Q: How can a nanobody grip a site that mixes greasy side chains, exposed backbone and positively charged lysines? The target is UPF0235 protein CEE42_14275 from Candidatus Lokiarchaeota.

Target sequence: MDFIKIKSNNLYLLGIRVKTNSKKREILRCSETDYNLTILLRSKPIQNKANRELLNLIKKKLKVSSDQVQIIAGLKKADKILQVSFSENIVESDIINRIFN

Starting nanobody: QVQLQESGGGLVQAGGSLRLSCAASGNIFSSYAMGWYRQAPGKEREFVAGIHDDSINYADSVKGRFTISRDNAKNTVYLQMNSLKPEDTAVYYCAAILLRTKDMYWGQGTQVTVSS

Here is the predicted structure of the unmutated complex.
Amino acid sequence: MDFIKIKSNNLYLLGIRVKTNSKKREILRCSETDYNLTILLRSKPIQNKANRELLNLIKKKLKVSSDQVQIIAGLKKADKILQVSFSENIVESDIINRIFN
Amino acid sequence: QVQLQESGGGLVQAGGSLRLSCAASGNIFSSYAMGWYRQAPGKEREFVAGIHDDSINYADSVKGRFTISRDNAKNTVYLQMNSLKPEDTAVYYCAAILLRTKDMYWGQGTQVTVSS
């Protein structure tokens, strides 16, 4: 999945495209070649609220704490790069399973 | 391919300051996010700070003490490190992340040693 990039045994980058002001929170399906996973958020396009909703969703899905997830690019844009640090080594397939299930 | 060269590391007493520089050999601003990472002996490499046009983020452990910045004319990224602590001792790496693919390019690192 091209939206996920491994950087070390416990460090991953996620490409995320955010759509705000949605009727429901939803993680959309993506192709294996998409560089971004599209996520629908209920928050209005006030960036601090949408960013907080996104980070809360990702940390809950990946079972990590708040200090383990950061937005490292695109803080004010729809297309973002998130960095996730895991306390233990994790493989890409586990990340995919946590996100979509 | 972007090449990165860090400088400015050294030995400093606790409470002191250092400024790291990362010179890039290519145009880094439109296509890359830039960051600083660090690795202490026996530990994993950890995020310190990142900068891209509209995004600046810090690790919680350095927030309020470290400041990332860049000079577009010099194609250089900086890390101003204030109120240094012994736990800040590490090799500091500059990184460039290609926004489209998330490919990551590293500098060779610069040693920072904080003595008590």

A: It has to suit each kind of surface. Initially, its framework residue F47 rests on target Q70, I72 and Q83, CDR2 follows target I71 through K76, and CDR3 reaches target K5, K7, L13 and Y35. Numbering is sequential along each chain, with no antibody scheme. All structures and binding changes here are computed predictions, not observations.

Q: What does A33L do in CDR1?

A: It scores below the starting design. Alanine only grazes target I72 and A73. Leucine presses against them, but binder Y37 and F47 lose packing on target Q83, and binder H52 leaves target A73. The extra bulk may unsettle its neighbours.

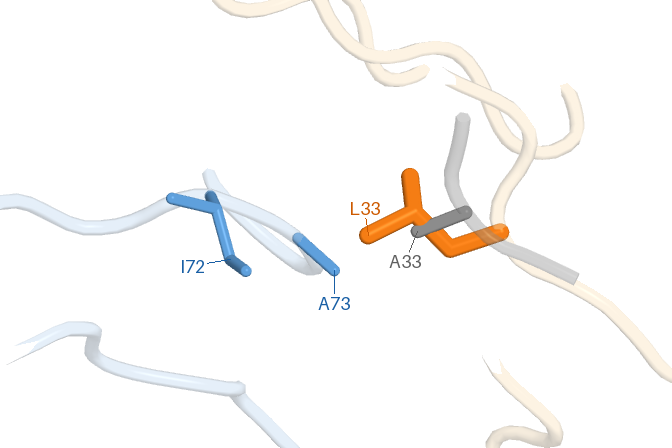
A33L beside target I72 and A73, with the old side chain gray, the new one orange and target residues blue. Each close-up shows one of several predicted models, with close polar atoms joined by dashes; a bond that most other predictions lack is treated as absent in the text.

Q: What about H52L, S55E and D103N together?

A: Predicted binding is about the same. In CDR2, L52 adds contact with target K77, and E55 extends serine's backbone hydrogen bonding to target K76. In CDR3, N103 gives up the salt bridge to target K5. Gains and losses may cancel, and the start remains the current lead.

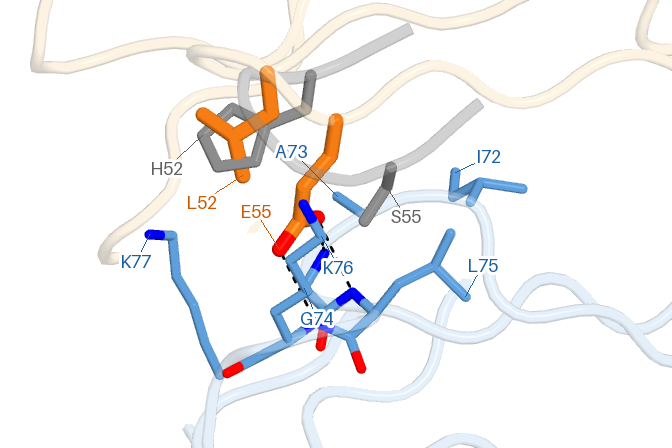
S55E and H52L beside target I72 through K77.

Q: And S55D alone?

A: It is predicted to bind more tightly and becomes the current lead. Serine hydrogen-bonds to the backbone of target G74 and L75, whereas aspartate bonds to that of L75 and K76. A carboxylate plausibly suits this loop, with its backbone amides and nearby lysines.

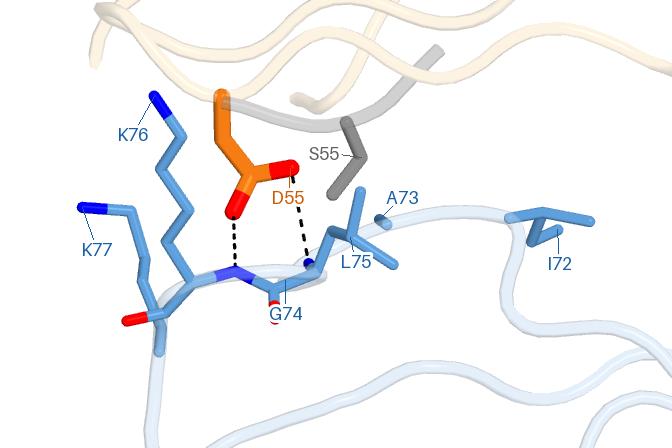
S55D with target G74, L75 and K76.

Q: How does H52L fare by itself?

A: It scores level with the current lead and is not kept. Histidine skims target K77 and leucine lies more fully against it, to no evident benefit.

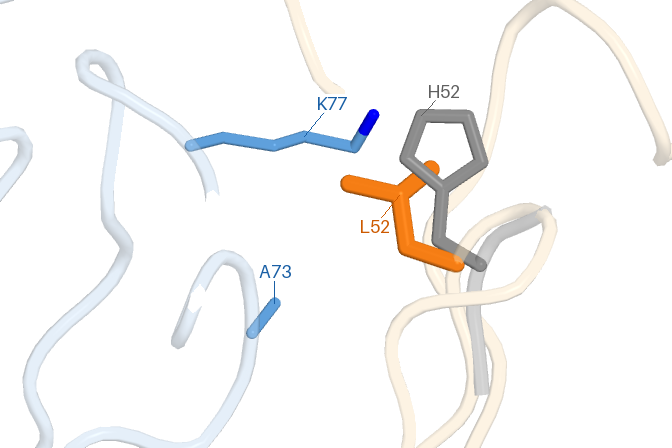
H52L near target A73 and K77.

Q: What happens with D103S?

A: Predicted binding hardly changes, so aspartate stays. Serine loses the salt bridge to target K5, while binder K102 picks up contacts with target D2, F3 and L14. Either the bridge is worth little or that rearrangement compensates.

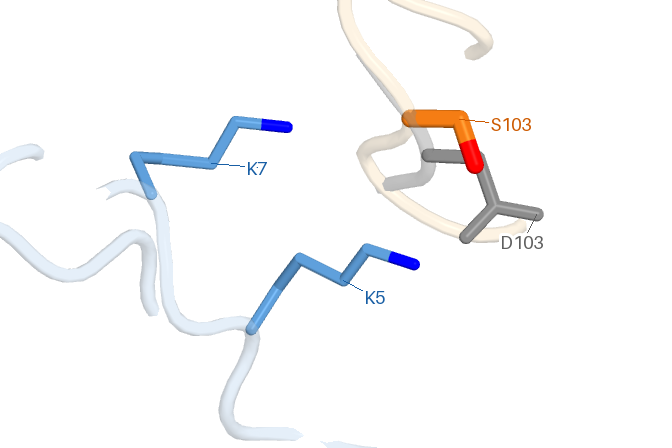
D103S with target K5 and K7.

Q: And next door, K102N?

A: That edit is predicted to diminish binding. Lysine lies against target K5, G15 and I81 and hydrogen-bonds to N36. Asparagine forms hydrogen bonds with target K7 and Y35, but of the old contacts keeps just I81. A long side chain seems useful here.

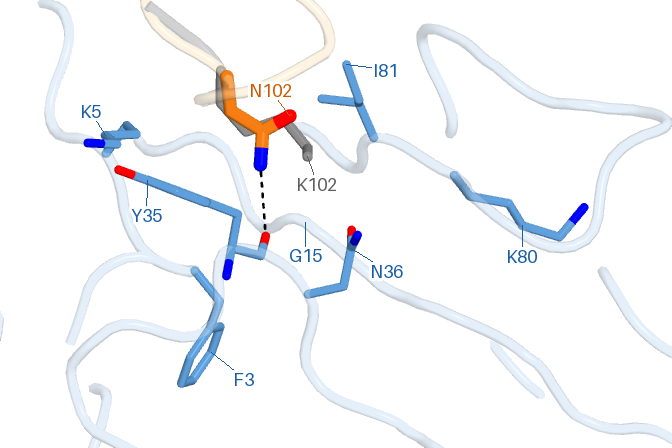
K102N among target K5, G15, Y35, N36 and I81.

Q: What does R100F do in the same loop?

A: The design scores on a par with the current lead. Phenylalanine rests against target Y35, as arginine already does.

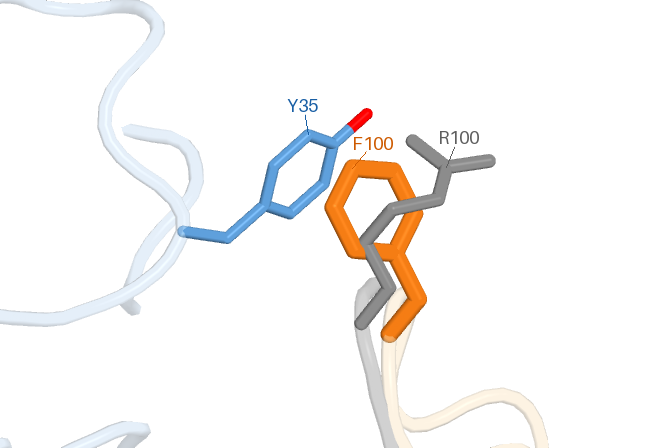
R100F beside target Y35.

Q: And R100Y?

A: Predicted binding is again similar, and arginine stays. Tyrosine also leans on target Y35, suggesting that several large side chains can supply this contact.

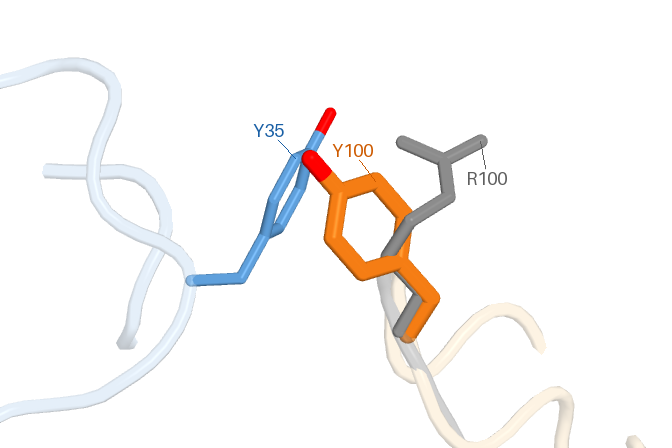
R100Y beside target Y35.

Q: Back in CDR2, what about N57R?

A: It is predicted to bind more weakly. Arginine keeps asparagine's hydrogen bond to the backbone of target I71 but loses contact with L75, and binder D55 no longer nestles against target G74. A long, charged side chain probably fits this largely nonpolar patch poorly.

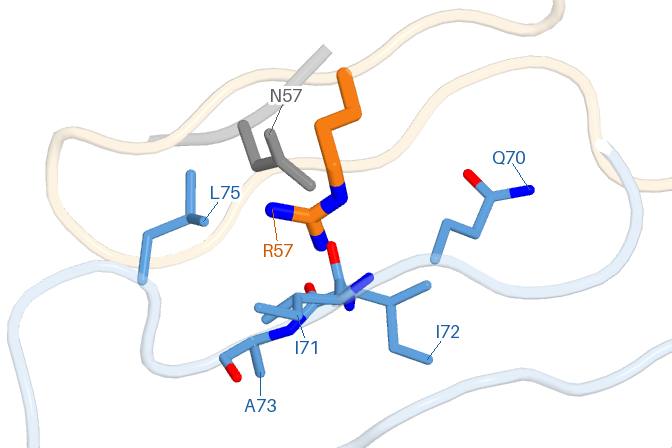
N57R near target I71, I72 and L75.

Q: What about N57V?

A: This design scores above the current lead and replaces it. Valine gives up the hydrogen bond to target I71, retains contact with L75 and adds I72. Covering those hydrophobic side chains with a compact, nonpolar residue appears to be worth more than the bond.

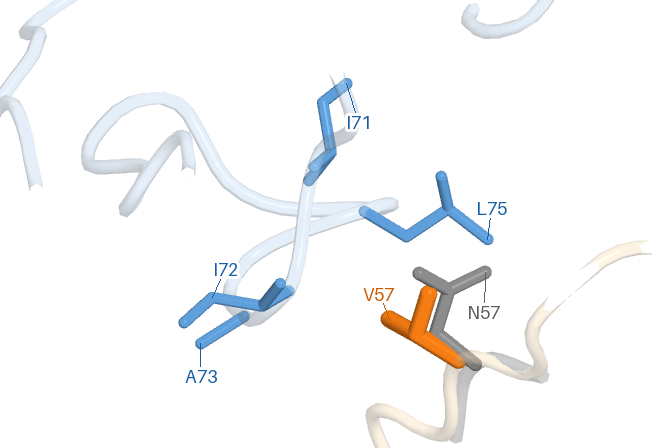
N57V near target I71, I72 and L75.

Q: With valine in place, what does H52L do?

A: It leaves predicted binding essentially unchanged and is set aside. Here histidine hydrogen-bonds to target K77, and leucine substitutes nonpolar contact with that lysine, apparently an even trade.

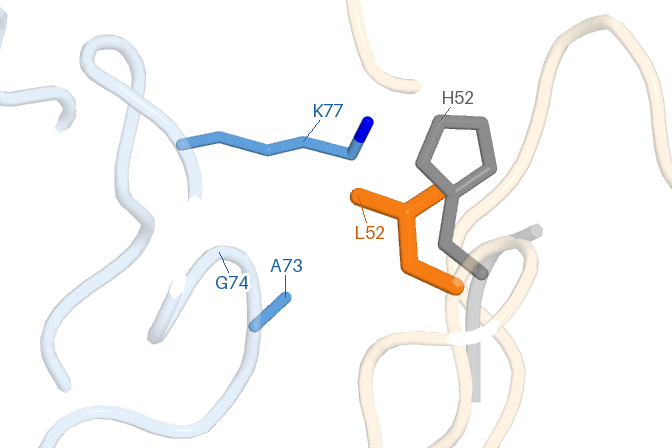
H52L with target A73, G74 and K77.

Q: How do H52D, D55S and K102R fare together?

A: They score about the same, and none is carried forward. Binder residue 52 trades its bond to target K77 for one to the G74 backbone. Serine at 55 keeps the backbone bond to target L75 but loses those to G74 and K76. Arginine at 102 drops target N36 while reaching D2, L13 and G15. The new aspartate or the arginine might offset the loss of binder D55.

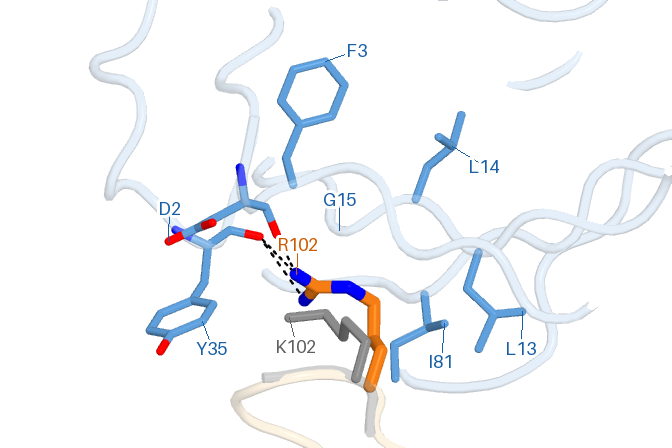
K102R among target D2, L13, G15, Y35 and I81.

Q: And H52L, I56T and M104E?

A: The combination is predicted to boost binding and becomes the current lead. In CDR3, methionine simply touches target K7, whereas glutamate also forms a salt bridge with it and reaches target L13. Binder L52 again swaps a hydrogen bond for packing against target K77, and residue 56 only brushes target L75 either way. Since H52L alone is neutral, the new charge pair is a plausible cause, though no design isolates M104E.

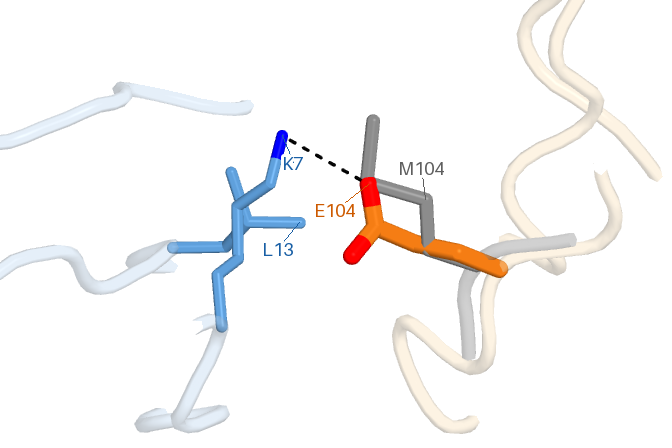
M104E beside target K7 and L13.

Q: What comes of V57N, I97V and K102R?

A: That design is predicted to bind far worse. Binder N57 regains the backbone bond to target I71 but loses I72, reversing an earlier gain. In CDR3, shortening isoleucine to valine nearly removes its contact with target L13. Binder R102 adds target D2 and I81 to lysine's contacts. Lost hydrophobic packing is a likely explanation, but each edit's share is unknown.

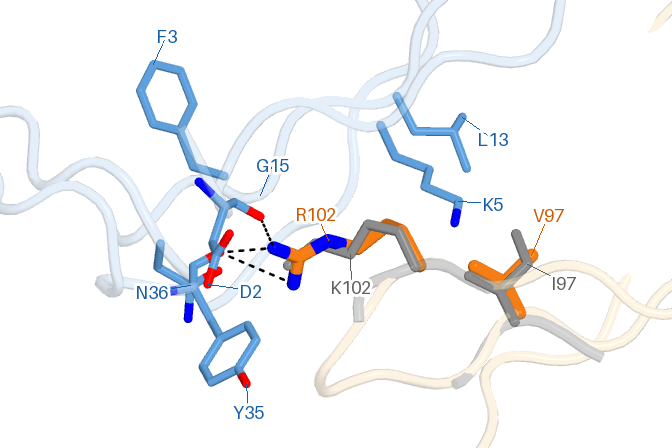
K102R and I97V with target D2, K5, L13 and Y35.

Q: What does D55T do?

A: It scores far below the current lead. Aspartate hydrogen-bonds to the backbone of target G74, L75 and K76. Threonine still touches L75 and K76 but makes none of those bonds. This suggests the loop wants a carboxylate, and here no new aspartate at binder position 52 can stand in.

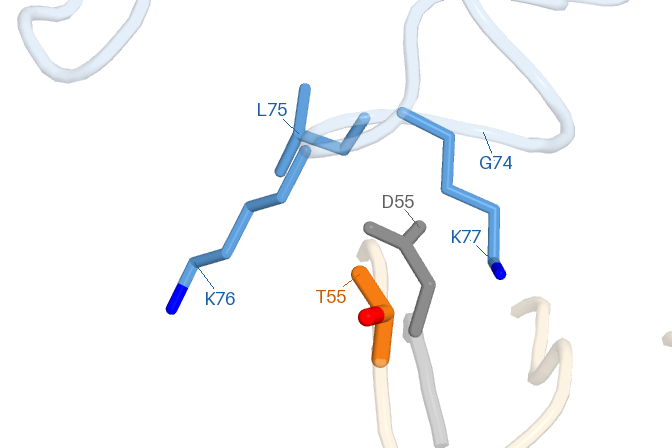
D55T beside target G74, L75, K76 and K77.

Q: And D103Q?

A: Predicted binding holds steady, and the edit is not kept. A hydrogen bond replaces the salt bridge to target K5. As with serine, the charge seems dispensable.

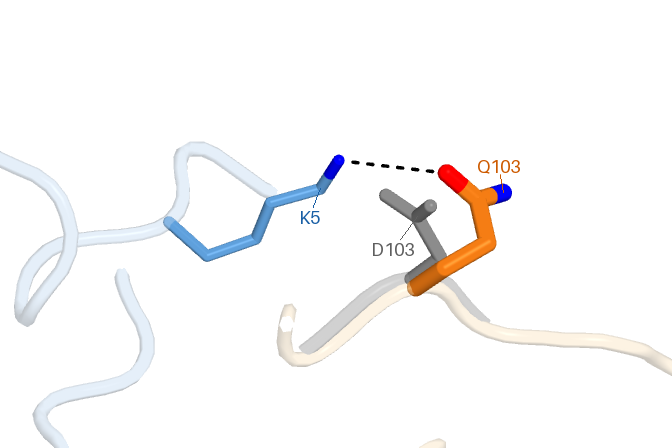
D103Q beside target K5.

Q: Which design is best overall?

A: The one carrying H52L, S55D, I56T, N57V and M104E. It is predicted to bind far better than the start, and its interface is modelled with confidence.

Final sequence: QVQLQESGGGLVQAGGSLRLSCAASGNIFSSYAMGWYRQAPGKEREFVAGILDDDTVYADSVKGRFTISRDNAKNTVYLQMNSLKPEDTAVYYCAAILLRTKDEYWGQGTQVTVSS

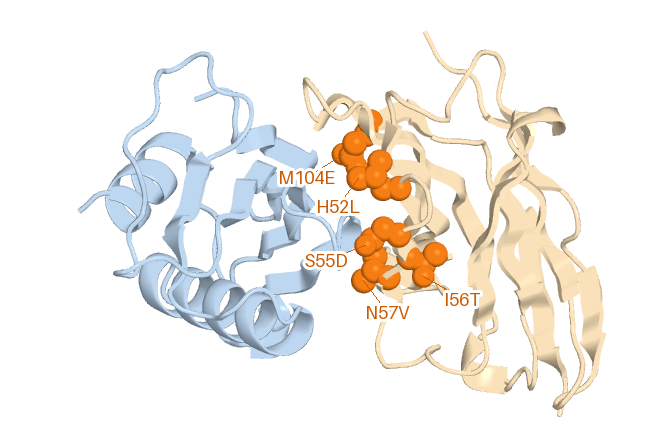
The final complex, with the target pale blue, the binder pale orange and side chains that differ from the start as orange spheres.

Q: So what does this target want from a binder?

A: In CDR2, the predictions favor aspartate at 55 to engage the target backbone from G74 to K76, and a compact hydrophobic residue at 57 against target I72 and L75. In CDR3, they favor a long side chain such as lysine at 102. Glutamate at 104, facing target K7, and isoleucine at 97, on target L13, also look useful, though that evidence comes from combined edits. Binder F47 contacts target Q70 and I72, and binder D53 pairs with target K77, but neither is varied.

Binder positions 52, 100 and 103 tolerate the replacements tried. The predictions argue against leucine's bulk at 33, threonine at 55, arginine or a return to asparagine at 57, and shortening 102 to asparagine.